# Side-chain changes in a minibinder against a Paracoccus MarR regulator

The target was a DNA-binding MarR family transcriptional regulator from Paracoccus.

Target sequence: MAEAQPDPELCYRPVIYQLLHVSSLLLKTREHYAATVGVTAPQFSVLTAIRESPGTSVGEVANPLLVSGPFVTAEVGKLVRARLVHRQASGRDRRVAELFLIDEGVVRLDAVEALRRAANA

Starting binder: MSEELKQQFRDFEERLNKLARQARGMMHTPSGRMLNKLIATLARHFKELSELARPMPDAEVQSILNMMISALEKLEAGV

Predicted starting complex, target first:
């Protein structure tokens, strides 16, 4: 008989569950840091994406985060109402909103980054 | 962060790198490809913990690192 490989998911199931637990704990930790600067963990991820690419679009934020466009639109709306993000129509395509951090959004991200950098000092 | 915990981070990194090198030659089977994916996931978790650790209480860092060490040991048994 030809050699059959065991189903790798079944073989690795215990470590897969361990890694899921670690992922949950790291997410909870990230939620804690986001909360210290007054945002949720998803909002923190959106702010970070906008800082890395000023003028980015909802679609460009959603793709790398593996979330839907409507989800990002909702979070951006919350961030605009919280005065952390500015949204303006693209000069190239008026159907596309360009996303920028307002000064307070930058300050909040810098505060988190300073805490992370201090861990290495 | 205590010196003991810092040493555990260094030890973990060394073991992870060694495991990654050993697993590189195992990409031709589904089991080996899964092993490599799980090693990459664990490496990302380690990088994230390393970036978050200083403002965290040492006990919380230790707890997460212990779970990661348990995962590492399981992966090492697969090579």
């Amino acid at each position: 008989m030809a050699e059959a490989q065991p189903d790798p998911e079944l073989c690795y199931r215990p470590v897969i569950y361990q890694l899921l637990h670690v992922s949950s704990l790291l997410l909870k930790t990230r939620e804690h840091y986001a909360a210290t600067v007054g945002v949720t963990a998803p909002q923190f991820s959106v702010l970070t994406a906008i800082r890395e690419s000023p003028g980015t679009s909802v679609g460009e934020v959603a793709n790398p985060l593996l979330v839907s466009g409507p989800f990002v639109t909702a979070e951006v709306g919350k961030l605009v109402r919280a005065r952390l993000v500015h949204r303006q129509a693209s000069g190239r395509d008026r159907r596309v909103a360009e996303l920028f951090l307002i000064d307070e959004g930058v300050v909040r991200l810098d505060a988190v980054e300073a805490l992370r950098r201090a861990a290495n000092a | 962060m205590s010196e003991e915990l810092k040493q555990q981070f260094r030890d973990f990194e060394e073991r992870l790198n060694k495991l990654a090198r050993q697993a590189r030659g195992m990409m031709h089977t589904p089991s080996g490809r899964m092993l490599n994916k799980l090693i990459a996931t664990l490496a990302r978790h380690f990088k994230e913990l390393s970036e978050l650790a200083r403002p965290m209480p040492d006990a919380e860092v230790q707890s997460i690192l212990n779970m990661m060490i348990s995962a590492l040991e399981k992966l090492e048994a697969g090579v």

All structures and outcomes were computed by a prediction model, not measured in an assay.

## His45Ile and Arg54Asn

Binder His45 lay against target Leu19, Val22, Ser23 and Leu26, while loop residue Arg54 had no steady partner. Once His45Ile and Arg54Asn were made, the predicted interaction was roughly preserved, and the starting design stayed. Ile45 kept only target Leu19, a loss perhaps offset by a backbone hydrogen bond from Asn54 to target Arg116.

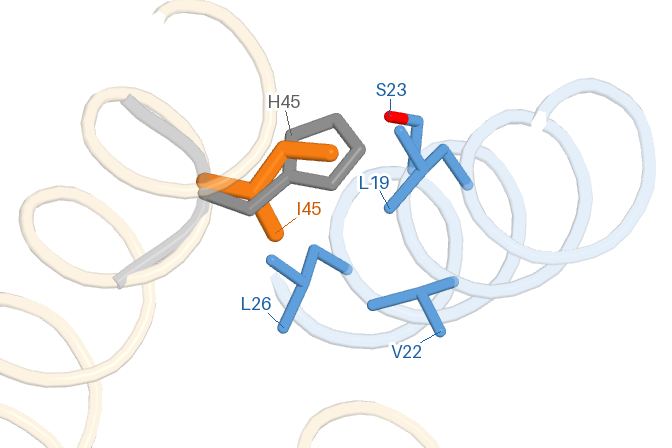
His45Ile, old side chain gray and new orange, with target Leu19, Val22, Ser23 and Leu26 in blue. Throughout, dashed lines are the polar contacts of just the one model drawn; a bond that most other predictions lack is treated as absent in the text.

## Leu35Ile and Gly78Tyr

Binder Leu35 rested on target Tyr12, which Gly78 only grazed. In silico, Leu35Ile with Gly78Tyr hardly altered affinity and was not kept. Both new residues met Tyr12, and Tyr78 hydrogen-bonded to the target Cys11 backbone, but lost packing at target Pro8 may have cancelled any gain.

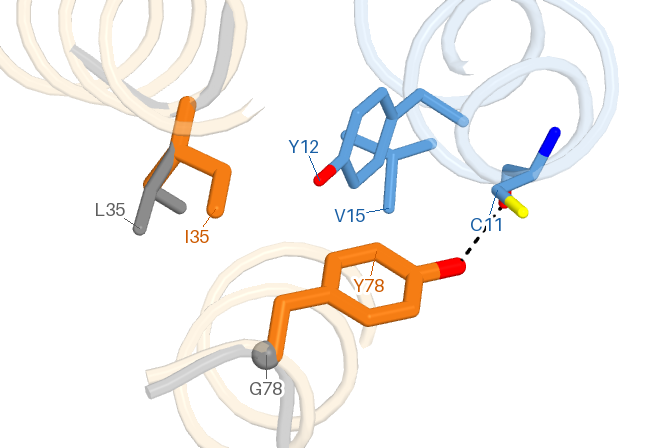
Leu35Ile and Gly78Tyr near target Cys11 and Tyr12.

## Leu38Met, Glu51Thr and Ala71Arg

Binder Leu38 touched target Tyr12, Ile16 and Leu19, Glu51 was unengaged, and Ala71 skimmed target Val15, Gln18 and Leu19. For this mutant, predicted binding persisted essentially unchanged, so nothing was adopted. Met38 added target Val15, Thr51 reached target Thr48, and Arg71 bonded to the target Gln18 backbone, but losses at Tyr12 and Gln18 possibly balanced these gains.

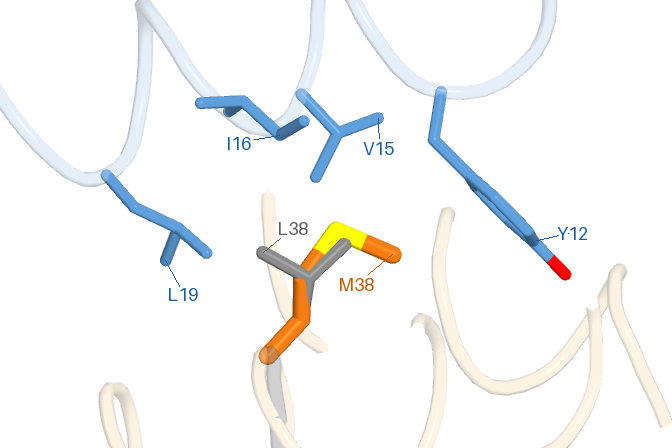
Leu38Met among target Tyr12, Val15, Ile16 and Leu19.

## Leu35Val, Met56Ile and Leu75Asp

Binder Leu35 contacted target Tyr12, Met56 target Thr29, and Leu75 target Tyr12 and Val15. Relative to the best design so far, the changes were predicted to strongly disfavor complex formation and were discarded. No reliable pose emerged; placing aspartate against a hydrophobic patch was one plausible cause.

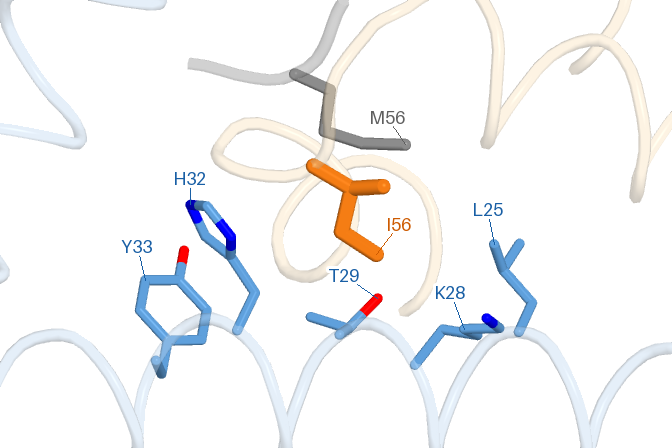
Met56Ile near target Thr29 and Tyr33.

## Ser31Lys, Ile64Leu and Leu75Arg

Binder Ser31 brushed target Pro8 and Tyr12, Ile64 met target Leu25 and Leu26, and Leu75 covered target Tyr12 and Val15. The mutant's modelled binding fell far below the best design so far. Again the binder could not be placed reliably, suggesting that position 75 tolerated neither charge, although neither was tested alone.

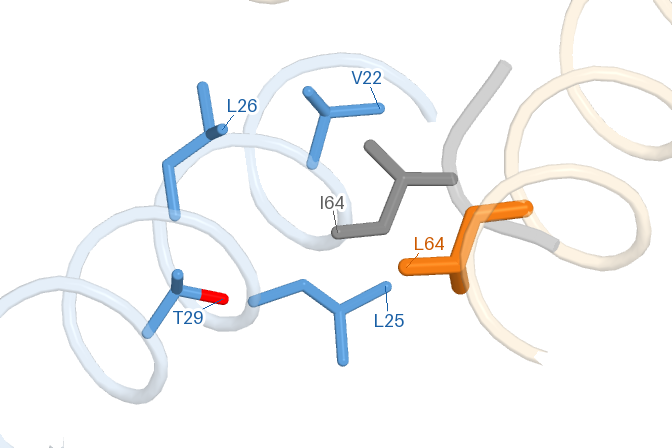
Ile64Leu near target Leu25 and Leu26.

## Met34Gln and Ile64Leu

Binder Met34 sat on target Pro8 and Tyr12, and Ile64 on target Leu25 and Leu26. Once both changes were made, the computed interaction was largely preserved, and the starting design remained. Gln34 retained both partners, while Leu64 kept Leu25. Ile64Leu therefore seemed an unlikely cause of the preceding loss.

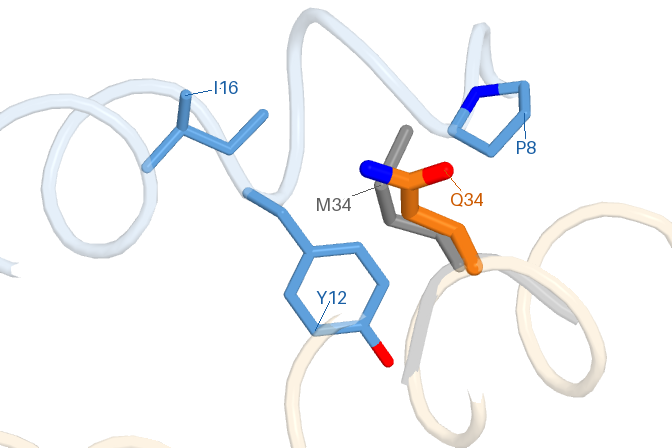
Met34Gln beside target Pro8 and Tyr12.

## Pro55Thr and Ala71Ile

Binder loop residue Pro55 touched target Tyr33, and Ala71, in the third helix, scarcely reached target Val15, Gln18 and Leu19. In silico, Pro55Thr with Ala71Ile raised affinity, and both were carried forward. Thr55 met target Phe44 and Val112, while Ile71 settled against Gln18 and Leu19, perhaps filling space that alanine left empty. Either change could have been responsible.

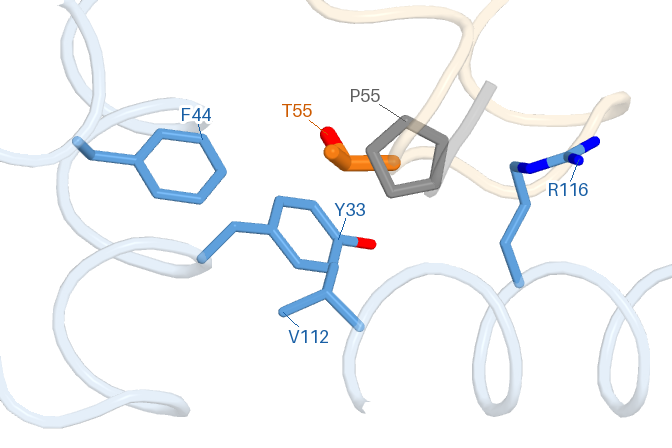
Pro55Thr among target Tyr33, Phe44 and Val112.

## Arg54Glu and Ile71Phe

Binder Arg54 now formed a salt bridge with target Glu52, and Ile71 contacted target Gln18 and Leu19. For this mutant, predicted binding deteriorated sharply. Glu54 lost the bridge, Phe71 kept only Leu19, and binder Leu42 came away from that residue. Charge reversal, aromatic bulk or both may have unsettled the fit.

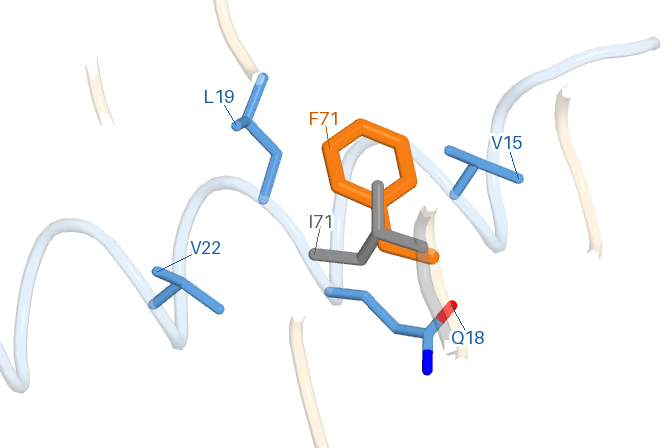
Ile71Phe near target Gln18 and Leu19.

## Leu38Asn and Glu51Asp

In the binder's second helix, Leu38 lay on target Tyr12 and Leu19, while Glu51 lacked a steady partner. Relative to the best design so far, the changes were predicted to favor complex formation and were kept. Asn38 touched target Val15 and Leu19, and Asp51 remained unengaged. These contacts did not explain the gain.

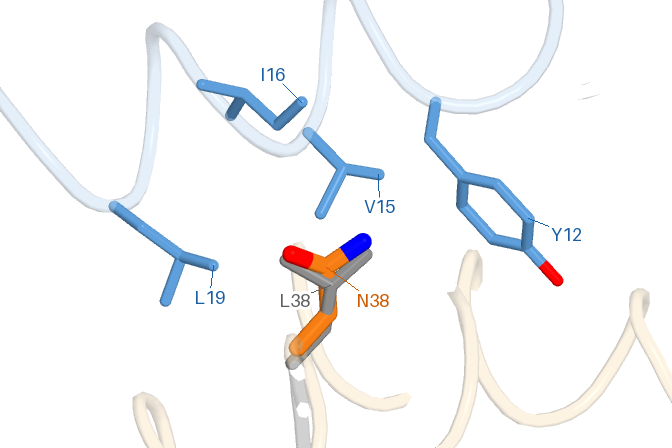
Leu38Asn near target Tyr12, Val15 and Leu19.

## Lys37Val, His45Leu and Thr55Ile

Binder Lys37 made no lasting contact, His45 hydrogen-bonded to the target Leu19 backbone, and Thr55 touched target Phe44 and Val112. The mutant's predicted binding underperformed the best design so far. Val37 stayed unengaged, and Ile55 added target Tyr33. Leu45 retained histidine's packing but not its hydrogen bond, which may have contributed.

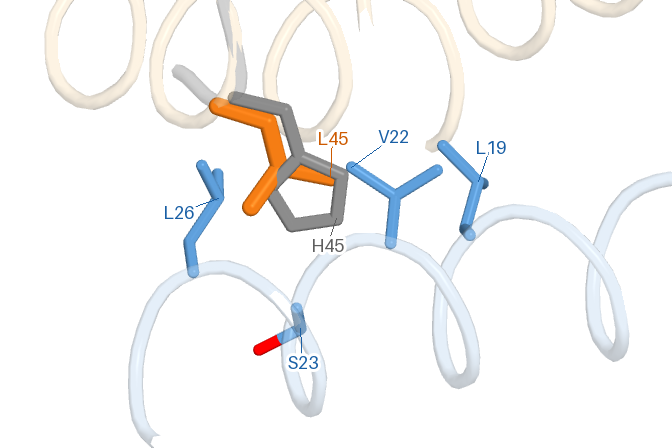
His45Leu against target Leu19, Val22, Ser23 and Leu26.

## Arg54Leu and Pro57Thr

Binder Arg54 paired with target Glu52 and Arg116, and Pro57 rested on target Ala119. Once Arg54Leu and Pro57Thr were made, the modelled interaction was about as strong, and neither was adopted. Packing on Glu52 and Ala119 survived, so the lost salt bridge appeared dispensable.

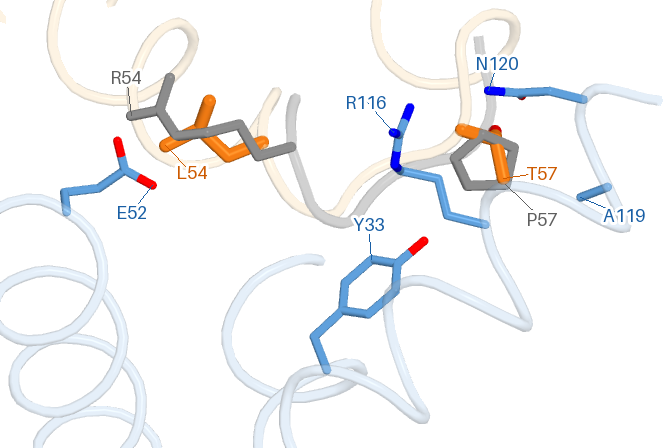
Arg54Leu and Pro57Thr near target Glu52, Arg116 and Ala119.

## Asn38Leu, Thr41Asp and Glu48Leu

Binder Asn38 touched target Val15 and Leu19, Thr41 also met Leu19, and Glu48 lay on target Leu26. In silico, the changes together raised affinity and were carried forward. Leu38 regained target Tyr12, and Asp41 kept Leu19. Leu48 reached target Pro64 and Leu65, while binder Arg44 bonded to the Pro64 backbone. This added patch plausibly helped.

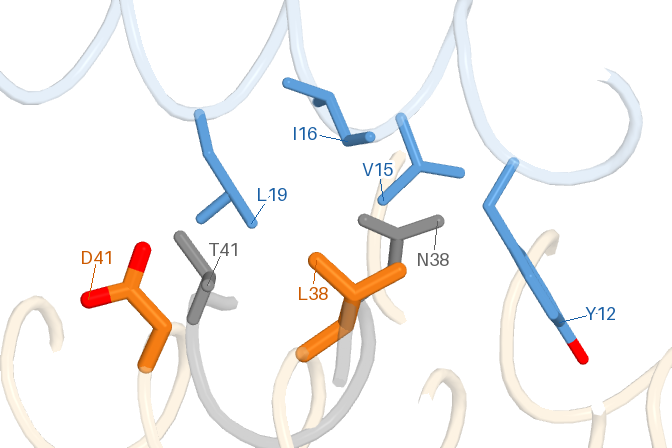
Asn38Leu and Thr41Asp near target Tyr12, Val15 and Leu19.

## Leu48Val and Met68Ile

Binder Leu48 covered target Pro64 and Leu65, and Met68 touched target Val22. For this mutant, binding was expected to deteriorate. Ile68 kept Val22, but Val48 met target Leu26 instead, and binder Arg44 and Lys47 left Pro64. Valine was perhaps too short to hold that patch.

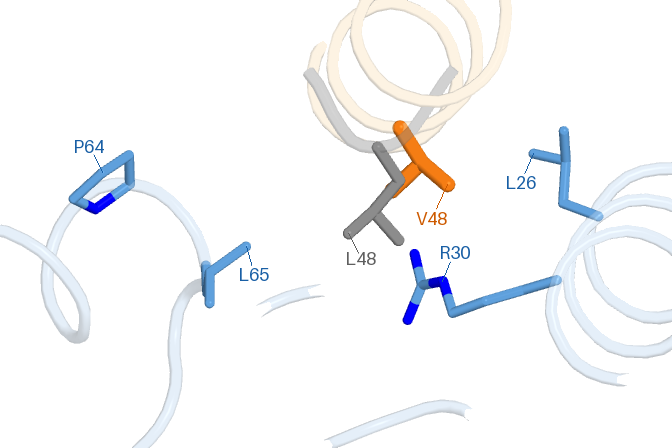
Leu48Val near target Leu26, Pro64 and Leu65.

## Thr55Ile and Glu60Gln

Binder Thr55 contacted target Phe44 and Val112, while Glu60 grazed target Thr29 and Tyr33. Relative to the best design so far, the pair strongly disfavored complex formation in the model. Ile55 gained a backbone hydrogen bond to Tyr33 and Gln60 bonded to Thr29, yet binder Arg44 and Lys47 lost target Pro64. Local gains may have shifted the binder off a more useful patch.

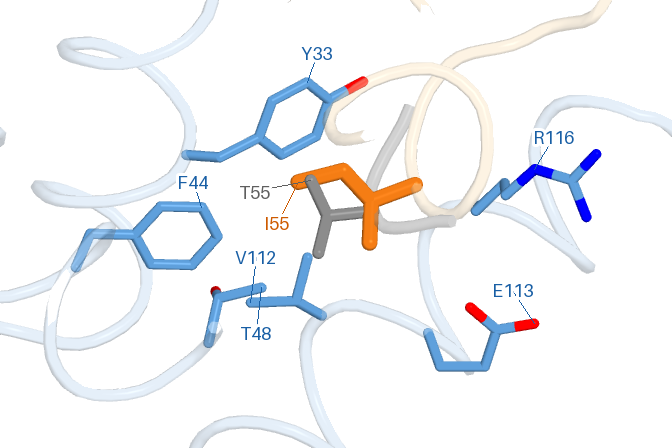
Thr55Ile among target Tyr33, Phe44 and Val112.

## Ile71Tyr and Leu75Ile

Binder Ile71 lay against target Gln18 and Leu19, and Leu75 against target Tyr12 and Val15. The mutant's computed binding greatly underperformed the best design so far, with no dependable pose. An aromatic ring may have crowded position 71, or isoleucine's branching may have fitted poorly at 75.

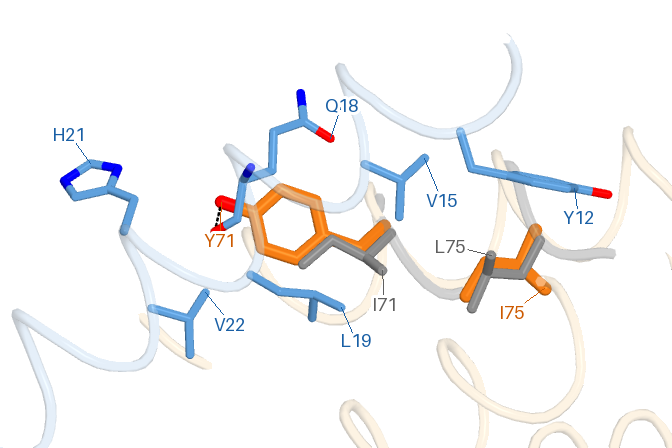
Ile71Tyr and Leu75Ile near target Tyr12, Val15, Gln18 and Leu19.

## Leu38Phe and Met56Ile

Binder Leu38 touched target Tyr12 and Val15, and Met56 target Thr29. Once Leu38Phe and Met56Ile were made, the predicted interaction was undermined. Phe38 added target Ile16 and Leu19, and Ile56 added target Tyr33. However, binder Pro30, Leu42 and Arg44 lost interactions, suggesting that the new side chains displaced other parts of the interface.

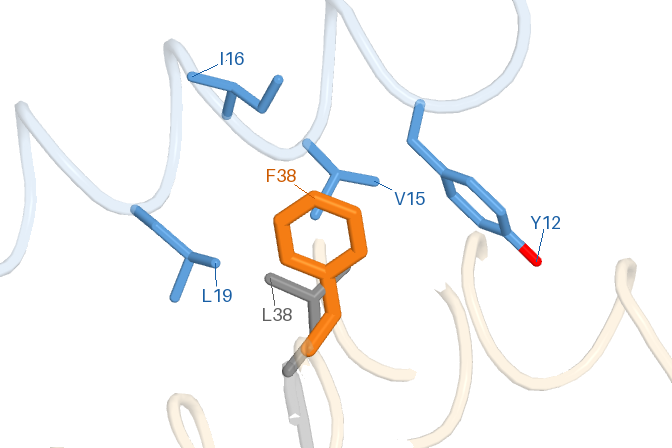
Leu38Phe among target Tyr12, Val15, Ile16 and Leu19.

## Ala53Ile, Val61Ile and Ser70Asp

Binder Ala53 and Val61 had no steady partners, while Ser70 hydrogen-bonded to target Gln18. In silico, the changes raised affinity and were kept. The Ile53 backbone bonded to target Arg116, Ile61 stayed unengaged, and Asp70 retained Gln18. A reseated loop or a charged hydrogen-bond acceptor could have explained the gain.

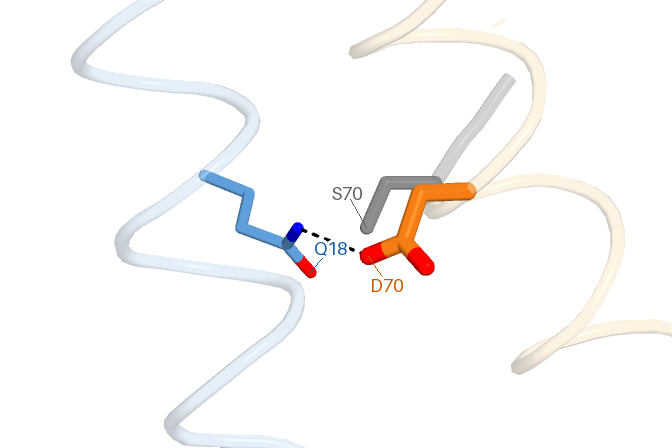
Ser70Asp beside target Gln18.

## Met1Ile and Leu42Ser

Binder Met1 only brushed target Arg116, whereas Leu42 pressed on target Leu19. For this mutant, modelled binding deteriorated. Ile1 remained peripheral, Ser42 scarcely reached Leu19, and binder Asp41 lost it too, so reduced hydrophobic cover was the likelier cause.

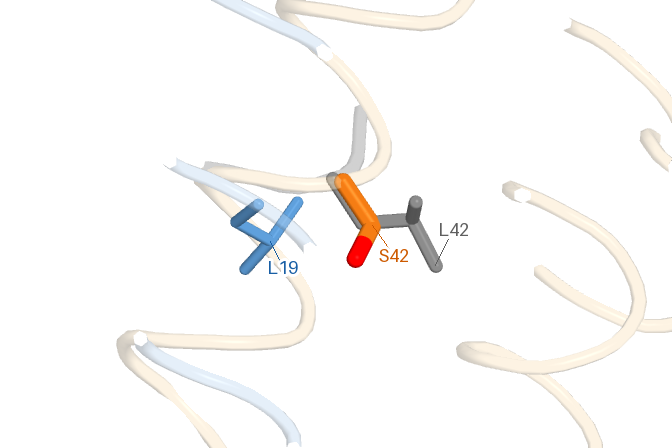
Leu42Ser beside target Leu19.

## The best design and what the target favored

The Ala53Ile, Val61Ile and Ser70Asp mutant was best overall, with predicted binding far better than at the start. It also carried Thr41Asp, Glu48Leu, Glu51Asp, Pro55Thr and Ala71Ile.

Final binder: MSEELKQQFRDFEERLNKLARQARGMMHTPSGRMLNKLIADLARHFKLLSDLIRTMPDAEIQSILNMMIDILEKLEAGV

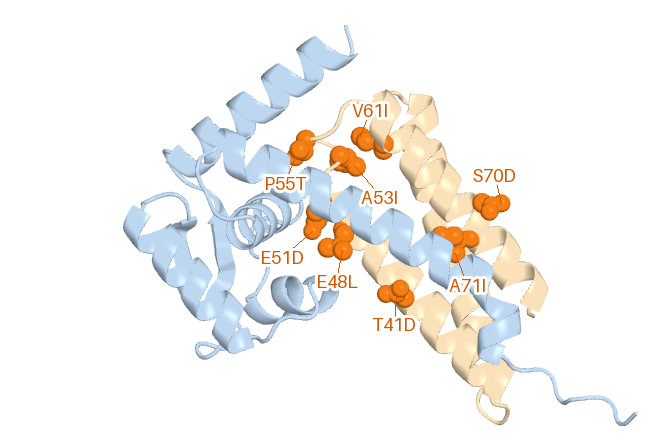
The final complex, target pale blue and binder pale orange, with changed side chains as orange spheres.

Because changes came in groups, individual preferences remained inferences. The predictions favored aliphatic cover of the target helix from Tyr12 to Leu26, notably binder Leu42, Ile71 and Leu75, with a hydrogen-bond partner for target Gln18 at position 70. They also favored leucine at 48, reaching target Pro64 and Leu65 alongside binder Arg44, and threonine at 55 against target Phe44 and Val112. Binder position 38 accepted leucine, methionine or asparagine.

The predictions disfavored binders with aromatics at 38 or 71, shorter side chains at 42 or 48, glutamate at 54, isoleucine at 55 or 56, or any tested replacement of Leu75. Extra local contacts often brought no predicted benefit when established ones were lost.